The target was an oxidoreductase from an unclassified Streptomyces, possibly a single domain of the enzyme. Its site comprised a strand near the N-terminus and the surrounding helices and loops.

Target sequence: MRDKVVIDTCNYYAERDGHDPELDSDATTSSERIRAHTRANVVKAFNAIYWENLRDGDRPKGAPDRLAIPISGSDEDAKAVVAGLIRDIGFDPVDAGNLGQGGRKHQPGTKAYGAEMRAEELSALFHAV

Starting 75-residue minibinder: SNPDEVWARLKEVDIQIIGDGRDDPGITPEDEYRMREIVAKAKHFEIISASVRQDPDNPNRFIFTILLRRKPPGQ

Co-folded model of the target and the binder:
């Protein structure tokens, strides 16, 4: 039987999407709702990198200016698969943690959102908080 | 740990990528195309299908979906 991983690249913006009391209060996250709805191994990724950086910012493995992409998810094998995809396309994945606690670290309004950081810098940010 | 050991323990895996546009209250074909072109660079995955659909939880919003399949080892 083939396993399935869902990468959630989406963000919640109250002015775009309409105010939602649970999302506005951070009582839940949009990725956790997708997990609840789909019952899938959800990984939040690609939500915190601007399109221009995703388009142009890929670099060879080991390059000193290779950009990091944060990932969050509660299934470690699912995160490993997504990390492999991120490495394949020229970026360094950085694990922010499980879907809820980790996802809150790189959703809109956080320092990681839109950041142009190397993996070491982003990892330090996630472990500082 | 050894990357080959990580890949060897992972079963055959499909990835569904979902997105809702980054600069537009509705999704356009360009948003799906953009992400599809990025993931097409991945050497260990192949694109199986791509589509755009209305968000069932927010009918004013469209969602793109890209289905990727992990290539067998050695391809």
């Amino acid at each position: 039987m083939r396993d399935k991983v869902v990468i959630d690249t989406c963000n919640y913006y109250a002015e775009r999407d309409g105010h939602d009391p649970e999302l506005d209060s951070d009582a839940t996250t949009s990725s956790e709702r997708i997990r609840a709805h789909t019952r899938a191994n959800v990984v939040k990724a690609f939500n915190a990198i601007y399109w221009e950086n995703l388009r142009d910012g890929d670099r060879p493995k080991g390059a000193p200016d290779r950009l990091a992409i944060p990932i969050s998810g509660s299934d470690e094998d699912a995160k490993a698969v997504v990390a492999g995809l991120i490495r394949d396309i020229g970026f360094d994945p950085v694990d922010a943690g499980n879907l809820g606690q980790g996802g809150r670290k790189h959703q809109p309004g956080t320092k990681a959102y839109g950041a142009e950081m190397r993996a070491e810098e982003l990892s330090a940010l996630f472990h500082a908080v | 740990s050894n990357p080959d050991e990580v890949w060897a323990r992972l079963k055959e895996v499909d990835i569904q990528i979902i997105g809702d546009g980054r600069d537009d209250p509705g999704i356009t074909p360009e948003d799906e195309y953009r992400m599809r072109e990025i993931v097409a660079k991945a050497k260990h995955f192949e694109i199986i299908s791509a589509s755009v659909r209305q968000d069932p939880d927010n009918p004013n919003r469209f969602i793109f979906t890209i289905l990727l399949r992990r290539k067998p080892p050695g391809q």

All structures and binding outcomes here were computed, and none was measured. Initially, the binder's first strand paired with the target backbone from D3 to T9. Its first helix lay against target D77 and A80, and its second against target W51, L54 and D88. Each trial modified the current lead, beginning with this design. Residues belong to the binder unless marked as the target's.

In the first trial, R22V ranked about the same as the starting design. Arginine had donated a hydrogen bond to the backbone of target F46, whereas valine rested against target R16. The bond from G21 to target R16 and the salt bridge from R61 to target D17 also disappeared, suggesting that these polar contacts were dispensable or compensated. The change was not kept.

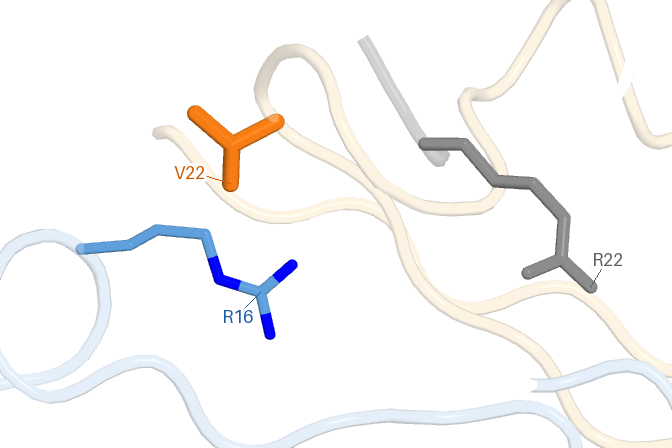
R22V beside target R16, with the old binder laid onto the new pose, the old side chain in gray, the new one in orange and the target in blue. The close-ups each come from a single predicted structure, whose polar contacts are dashed; the text goes by what most predictions agree on, which may be fewer bonds.

K41S left the ranking essentially unchanged and was set aside. Lysine had formed a salt bridge from the second helix to target D58, while the short serine only grazed target D88 and I89. That bridge apparently contributed little.

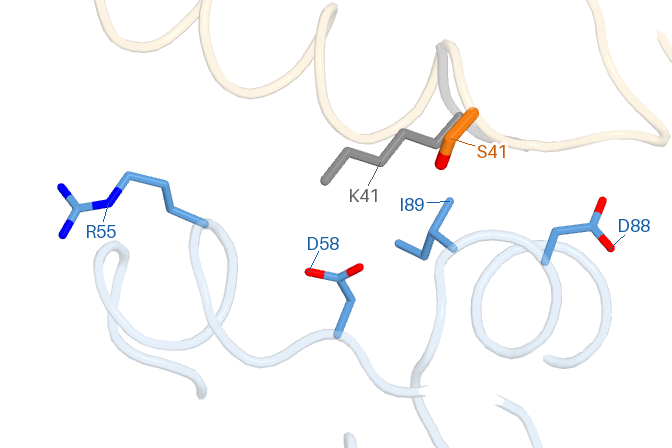
K41S with target R55, D58, D88 and I89.

With D20W, predicted binding was much the same, and the current lead stood. Tryptophan retained the contact with target C10 but could not replace aspartate's salt bridge to target R16, which also lost its bond to G21. Extra bulk at this point on the first strand brought no evident benefit.

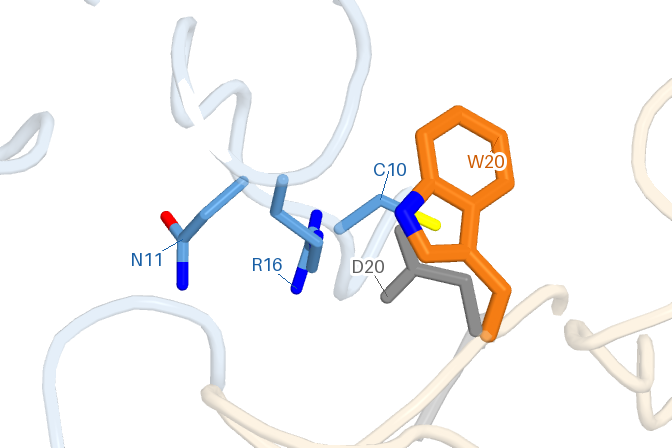
D20W near target C10, N11 and R16.

I15E ranked far worse and was discarded. Isoleucine had reached from the first strand to target I7 and V81, but glutamate lay against target V5 in a shifted pose, and R9 and L10 lost contact with target D77. The likely cause was the cost of placing a charge among nonpolar side chains.

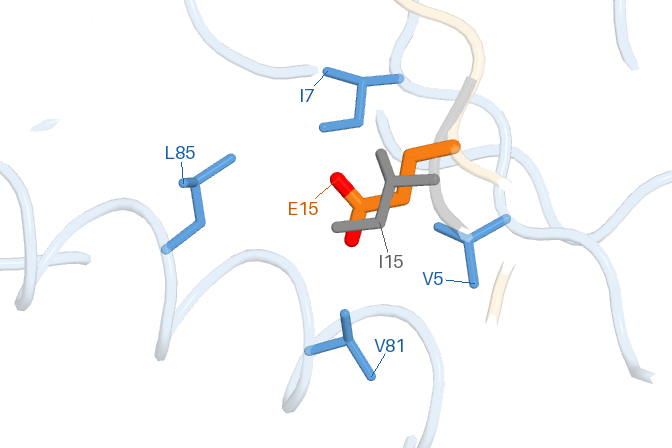
I15E among target V5, I7, V81 and L85.

Together, H44Q and F45N were predicted to impair binding greatly, and neither was retained. Glutamine preserved a hydrogen bond and packing with target D88, although the bond from its backbone was lost. Phenylalanine had covered target V81 and L85, whereas asparagine merely brushed target D88. The binder moved, bringing W7 onto target L85. Loss of the aromatic packing was a plausible cause, but neither change was tested alone.

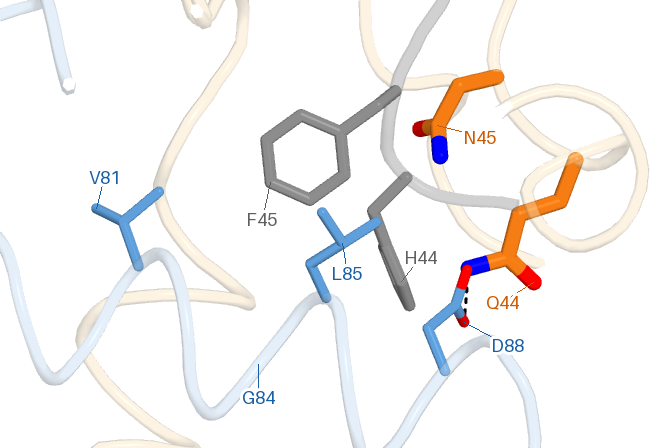
H44Q and F45N with target V81, G84, L85 and D88.

The pair K11R and R69E ranked worse and was dropped. Position 11 had no stable target contact with either side chain. At position 69, glutamate replaced a like-charge approach to target R2 with a salt bridge. That exchange would ordinarily seem favorable, so the contacts did not explain the result.

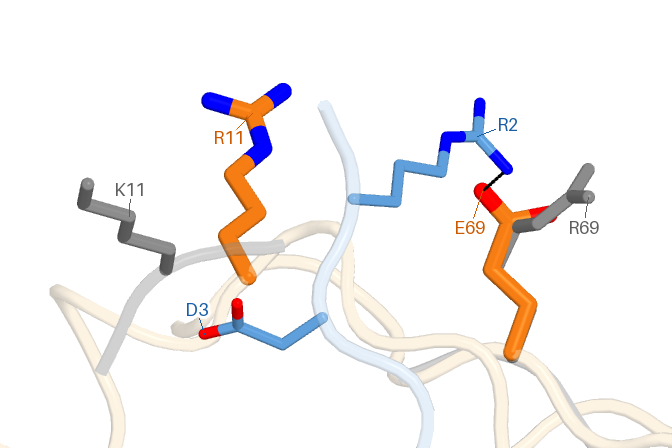
K11R and R69E with target R2 and D3.

K41N made no appreciable difference to the ranking and was not adopted. Asparagine gave up the salt bridge to target D58 and scarcely reached target D88, while I38 gained contact with target I89. As with serine, the result suggested that position 41 did not need a positive charge.

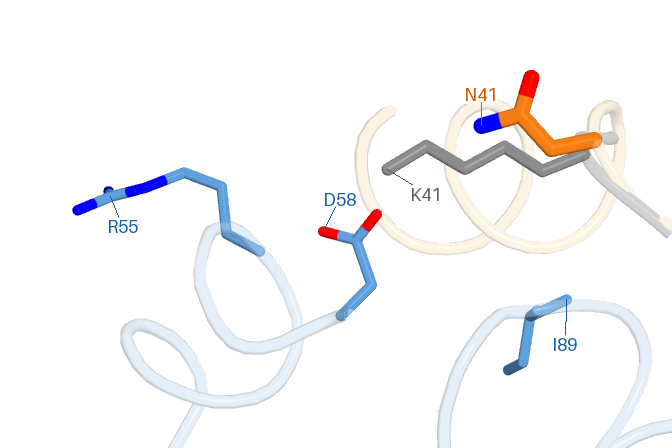
K41N with target R55, D58 and I89.

A trial combining V13L, I15N, G21Y and N58H ranked far worse, leaving the current lead in place. Leucine 13 met target V5 instead of target D3 and V81, and asparagine 15 lost the packing against target I7 and V81. Tyrosine 21 exchanged a backbone bond to target R16 for contact with target W51, while position 58 lost a marginal contact with target D17. No change was isolated, but the result agreed with I15E in suggesting that a polar residue suited position 15 poorly.

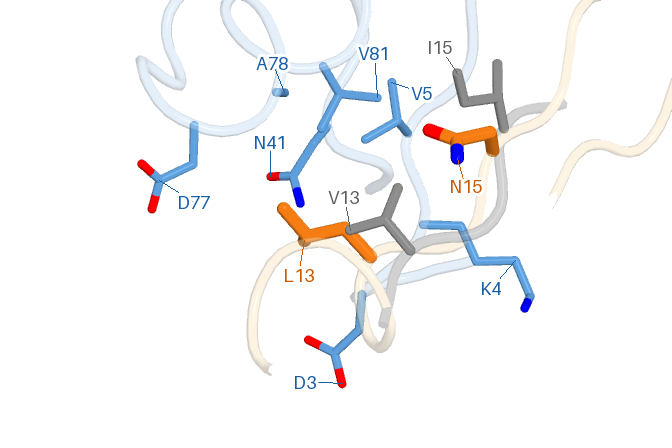
V13L and I15N with target residues including D3, K4, V5 and V81.

E12D with H44N ranked on a par with the current lead and was not carried forward. Position 12 lost its backbone pairing with target D3, and R61 lost its bridge to target D17. Asparagine reproduced histidine's hydrogen bonds and packing with target D88, so a small amide appeared sufficient at position 44.

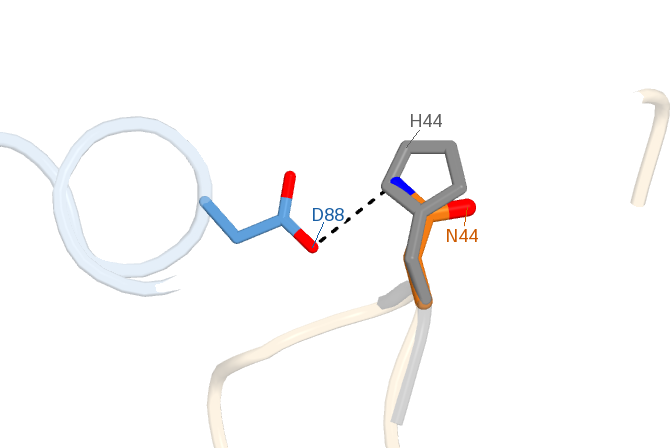
H44N beside target D88.

The combination of D14Q, G19Y, D24M and K43R was predicted to improve binding and became the current lead. Glutamine 14 kept the backbone pairing with target V5 but lost that with target D3, along with the salt bridge to target R2. Tyrosine 19, like glycine, only skimmed target T9 and C10. Methionine 24 settled against target T9, where aspartate had made no lasting contact, and arginine 43 retained the backbone bond to target D88. The pose shifted, placing W7 against target L85 and D88 and separating I15 from target V81. New packing may have outweighed the losses, but no single change could be credited.

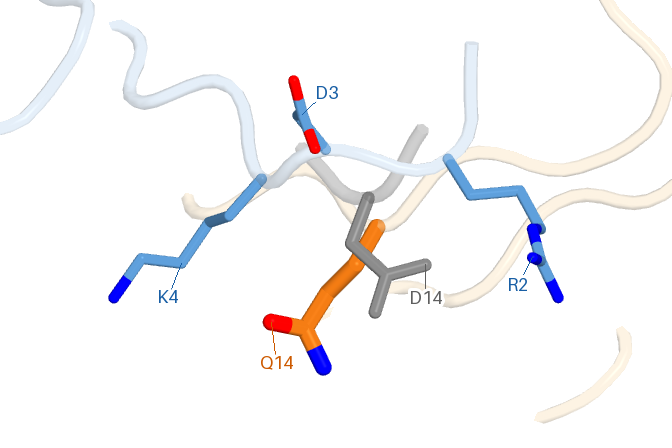
D14Q with target R2, D3 and K4.

Q16I ranked worse than this new lead and was rejected. Glutamine had lain against target K4 while its backbone paired with target V5 and I7. Isoleucine contacted target V6 and paired with target I7 and T9, a slip along the strand. Contacts from the first helix to target A80, V81 and G84 were lost, which may have contributed.

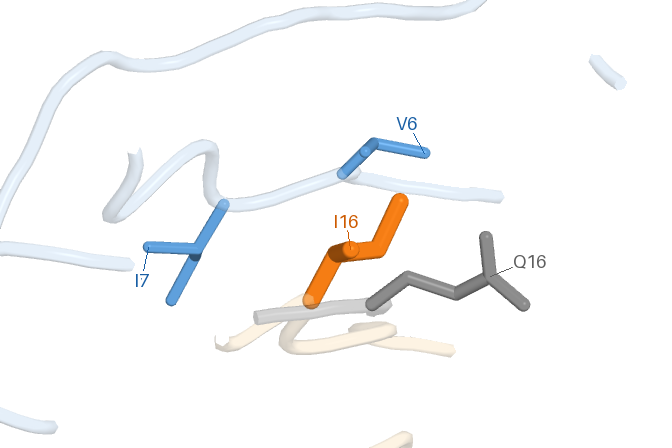
Q16I with target V6 and I7, the old binder laid onto the new pose.

Q16I combined with V52A was predicted to impair binding and was not kept. This time isoleucine preserved the pairing with target V5 and I7 and touched target K4 and V6, so strand slippage could not explain both results. Position 52 had no persistent target contact before or after. The pose again shifted, separating W7 from target L85 and D23 from target R16.

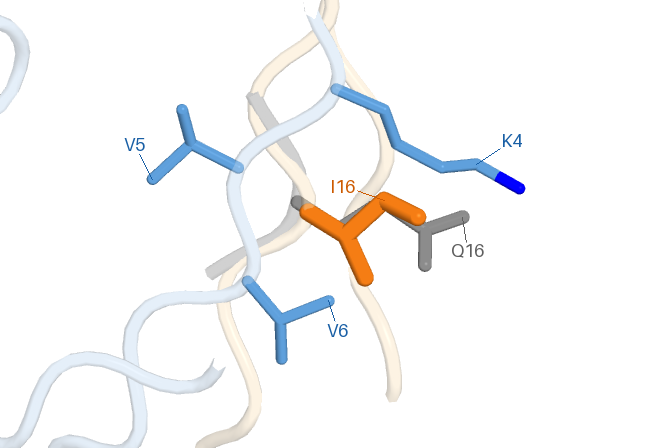
Q16I with target K4, V5 and V6.

On its own, V52A ranked worse, and valine was retained. Neither side chain on this second strand engaged the target, yet V6 lost target A80 and W7 lost target V81 and G84, while R9 gained bridges to target D75 and D77. Valine favors strands more than alanine does, so an indirect effect through the binder's fold was possible.

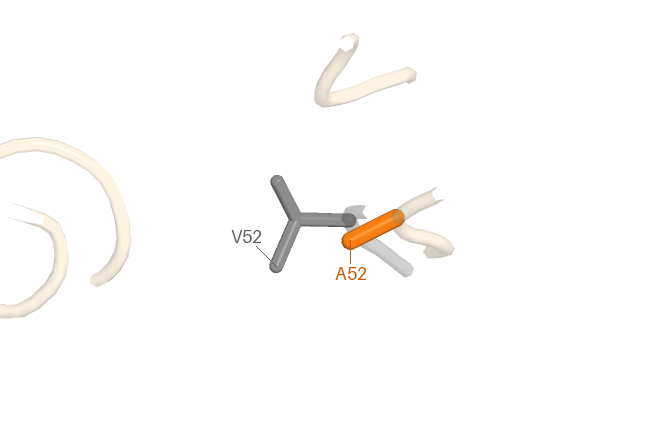
V52A with the old binder laid onto the new pose and no target residue close enough to draw.

Introducing V6I, I17M, R22D and R61K was predicted to impair binding, and the current lead stayed. Isoleucine 6 kept target D77 but lost target A80, and methionine 17 lay against target T9 rather than target I7. Aspartate 22 gave up the salt bridge to target D17 and hardly reached target R16, despite their opposite charges. Lysine 61 lost arginine's contact with target I34. In the altered pose, W7 left target V81, G84 and L85. The individual effects could not be separated.

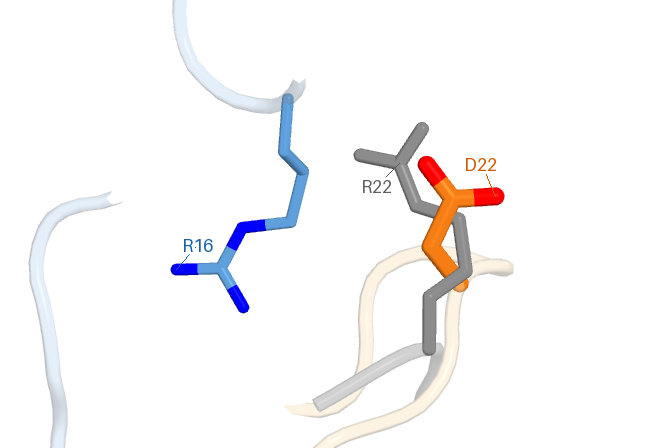
R22D near target R16, the old binder laid onto the new pose.

I38R with I66V ranked better, and both changes entered the current lead. Isoleucine 38 had rested on target W51 and L54, whereas the longer arginine lay against target I89 and hydrogen-bonded to its backbone. Position 66 made no stable target contact in either form. Elsewhere, S1 reached target E76, R9 bridged to target D77, and W7 bonded to the backbone of target V81 while leaving target G84 and D88. Arginine's ability to donate bonds to backbone carbonyls offered a plausible explanation, although I66V could also have contributed.

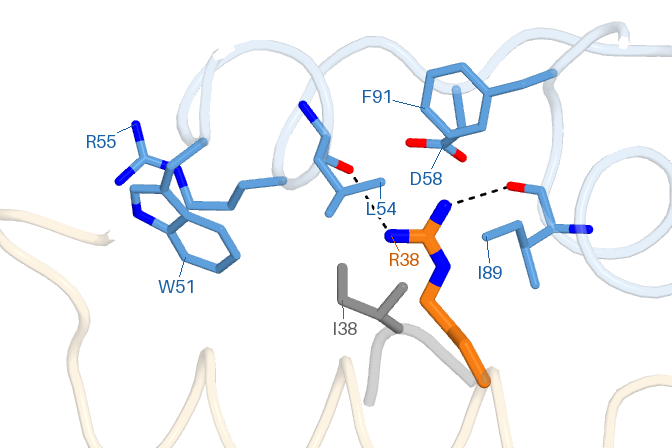
I38R with target W51, L54, R55, D58, I89 and F91.

G21I was predicted to improve binding and was carried forward. Neither residue made a sustained target contact, so direct interactions did not explain the gain. P3 gained contact with target A83, and L10 and V13 with target D3, while R38 lost its packing against target I89. Replacing a flexible glycine may have restricted the loop in a helpful way.

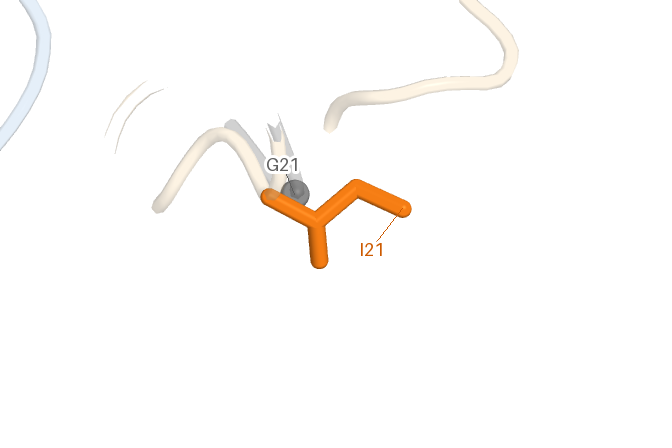
G21I, with no target residue close enough to draw.

This last design was the best overall, carrying D14Q, G19Y, G21I, D24M, I38R, K43R and I66V. It ranked far better than the start, and its interface was predicted with confidence.

Final sequence: SNPDEVWARLKEVQIQIIYDIRDMPGITPEDEYRMRERVAKARHFEIISASVRQDPDNPNRFIFTVLLRRKPPGQ

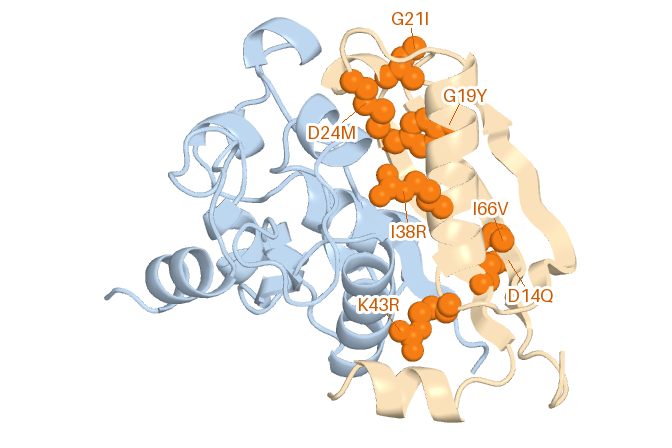
The final complex, with the target in pale blue, the binder in pale orange and side chains that differ from the start as orange spheres.

Overall, the predictions favored a binder strand paired through positions 14, 16 and 18 with the target backbone from D3 to T9. They favored nonpolar I15 facing target I7 and L85, accompanied by I17 and I18, but preferred glutamine to isoleucine at position 16. In the best model, V6 and W7 covered target A80, V81 and L85, while M24, P25, I27 and M35 gathered around target W51. Charged side chains bordered this packing: R9, R38 and R43 met target D77, D58 and D88, respectively, and D20 and D23 met target R16. Many of these contacts were never tested individually. Away from direct contact, the predictions favored isoleucine over glycine at position 21 and valine over alanine at position 52. They disfavored polar residues at position 15 and, less certainly, removal of the aromatic ring at position 45, and they gave no reason to expect better binding from an added salt bridge alone.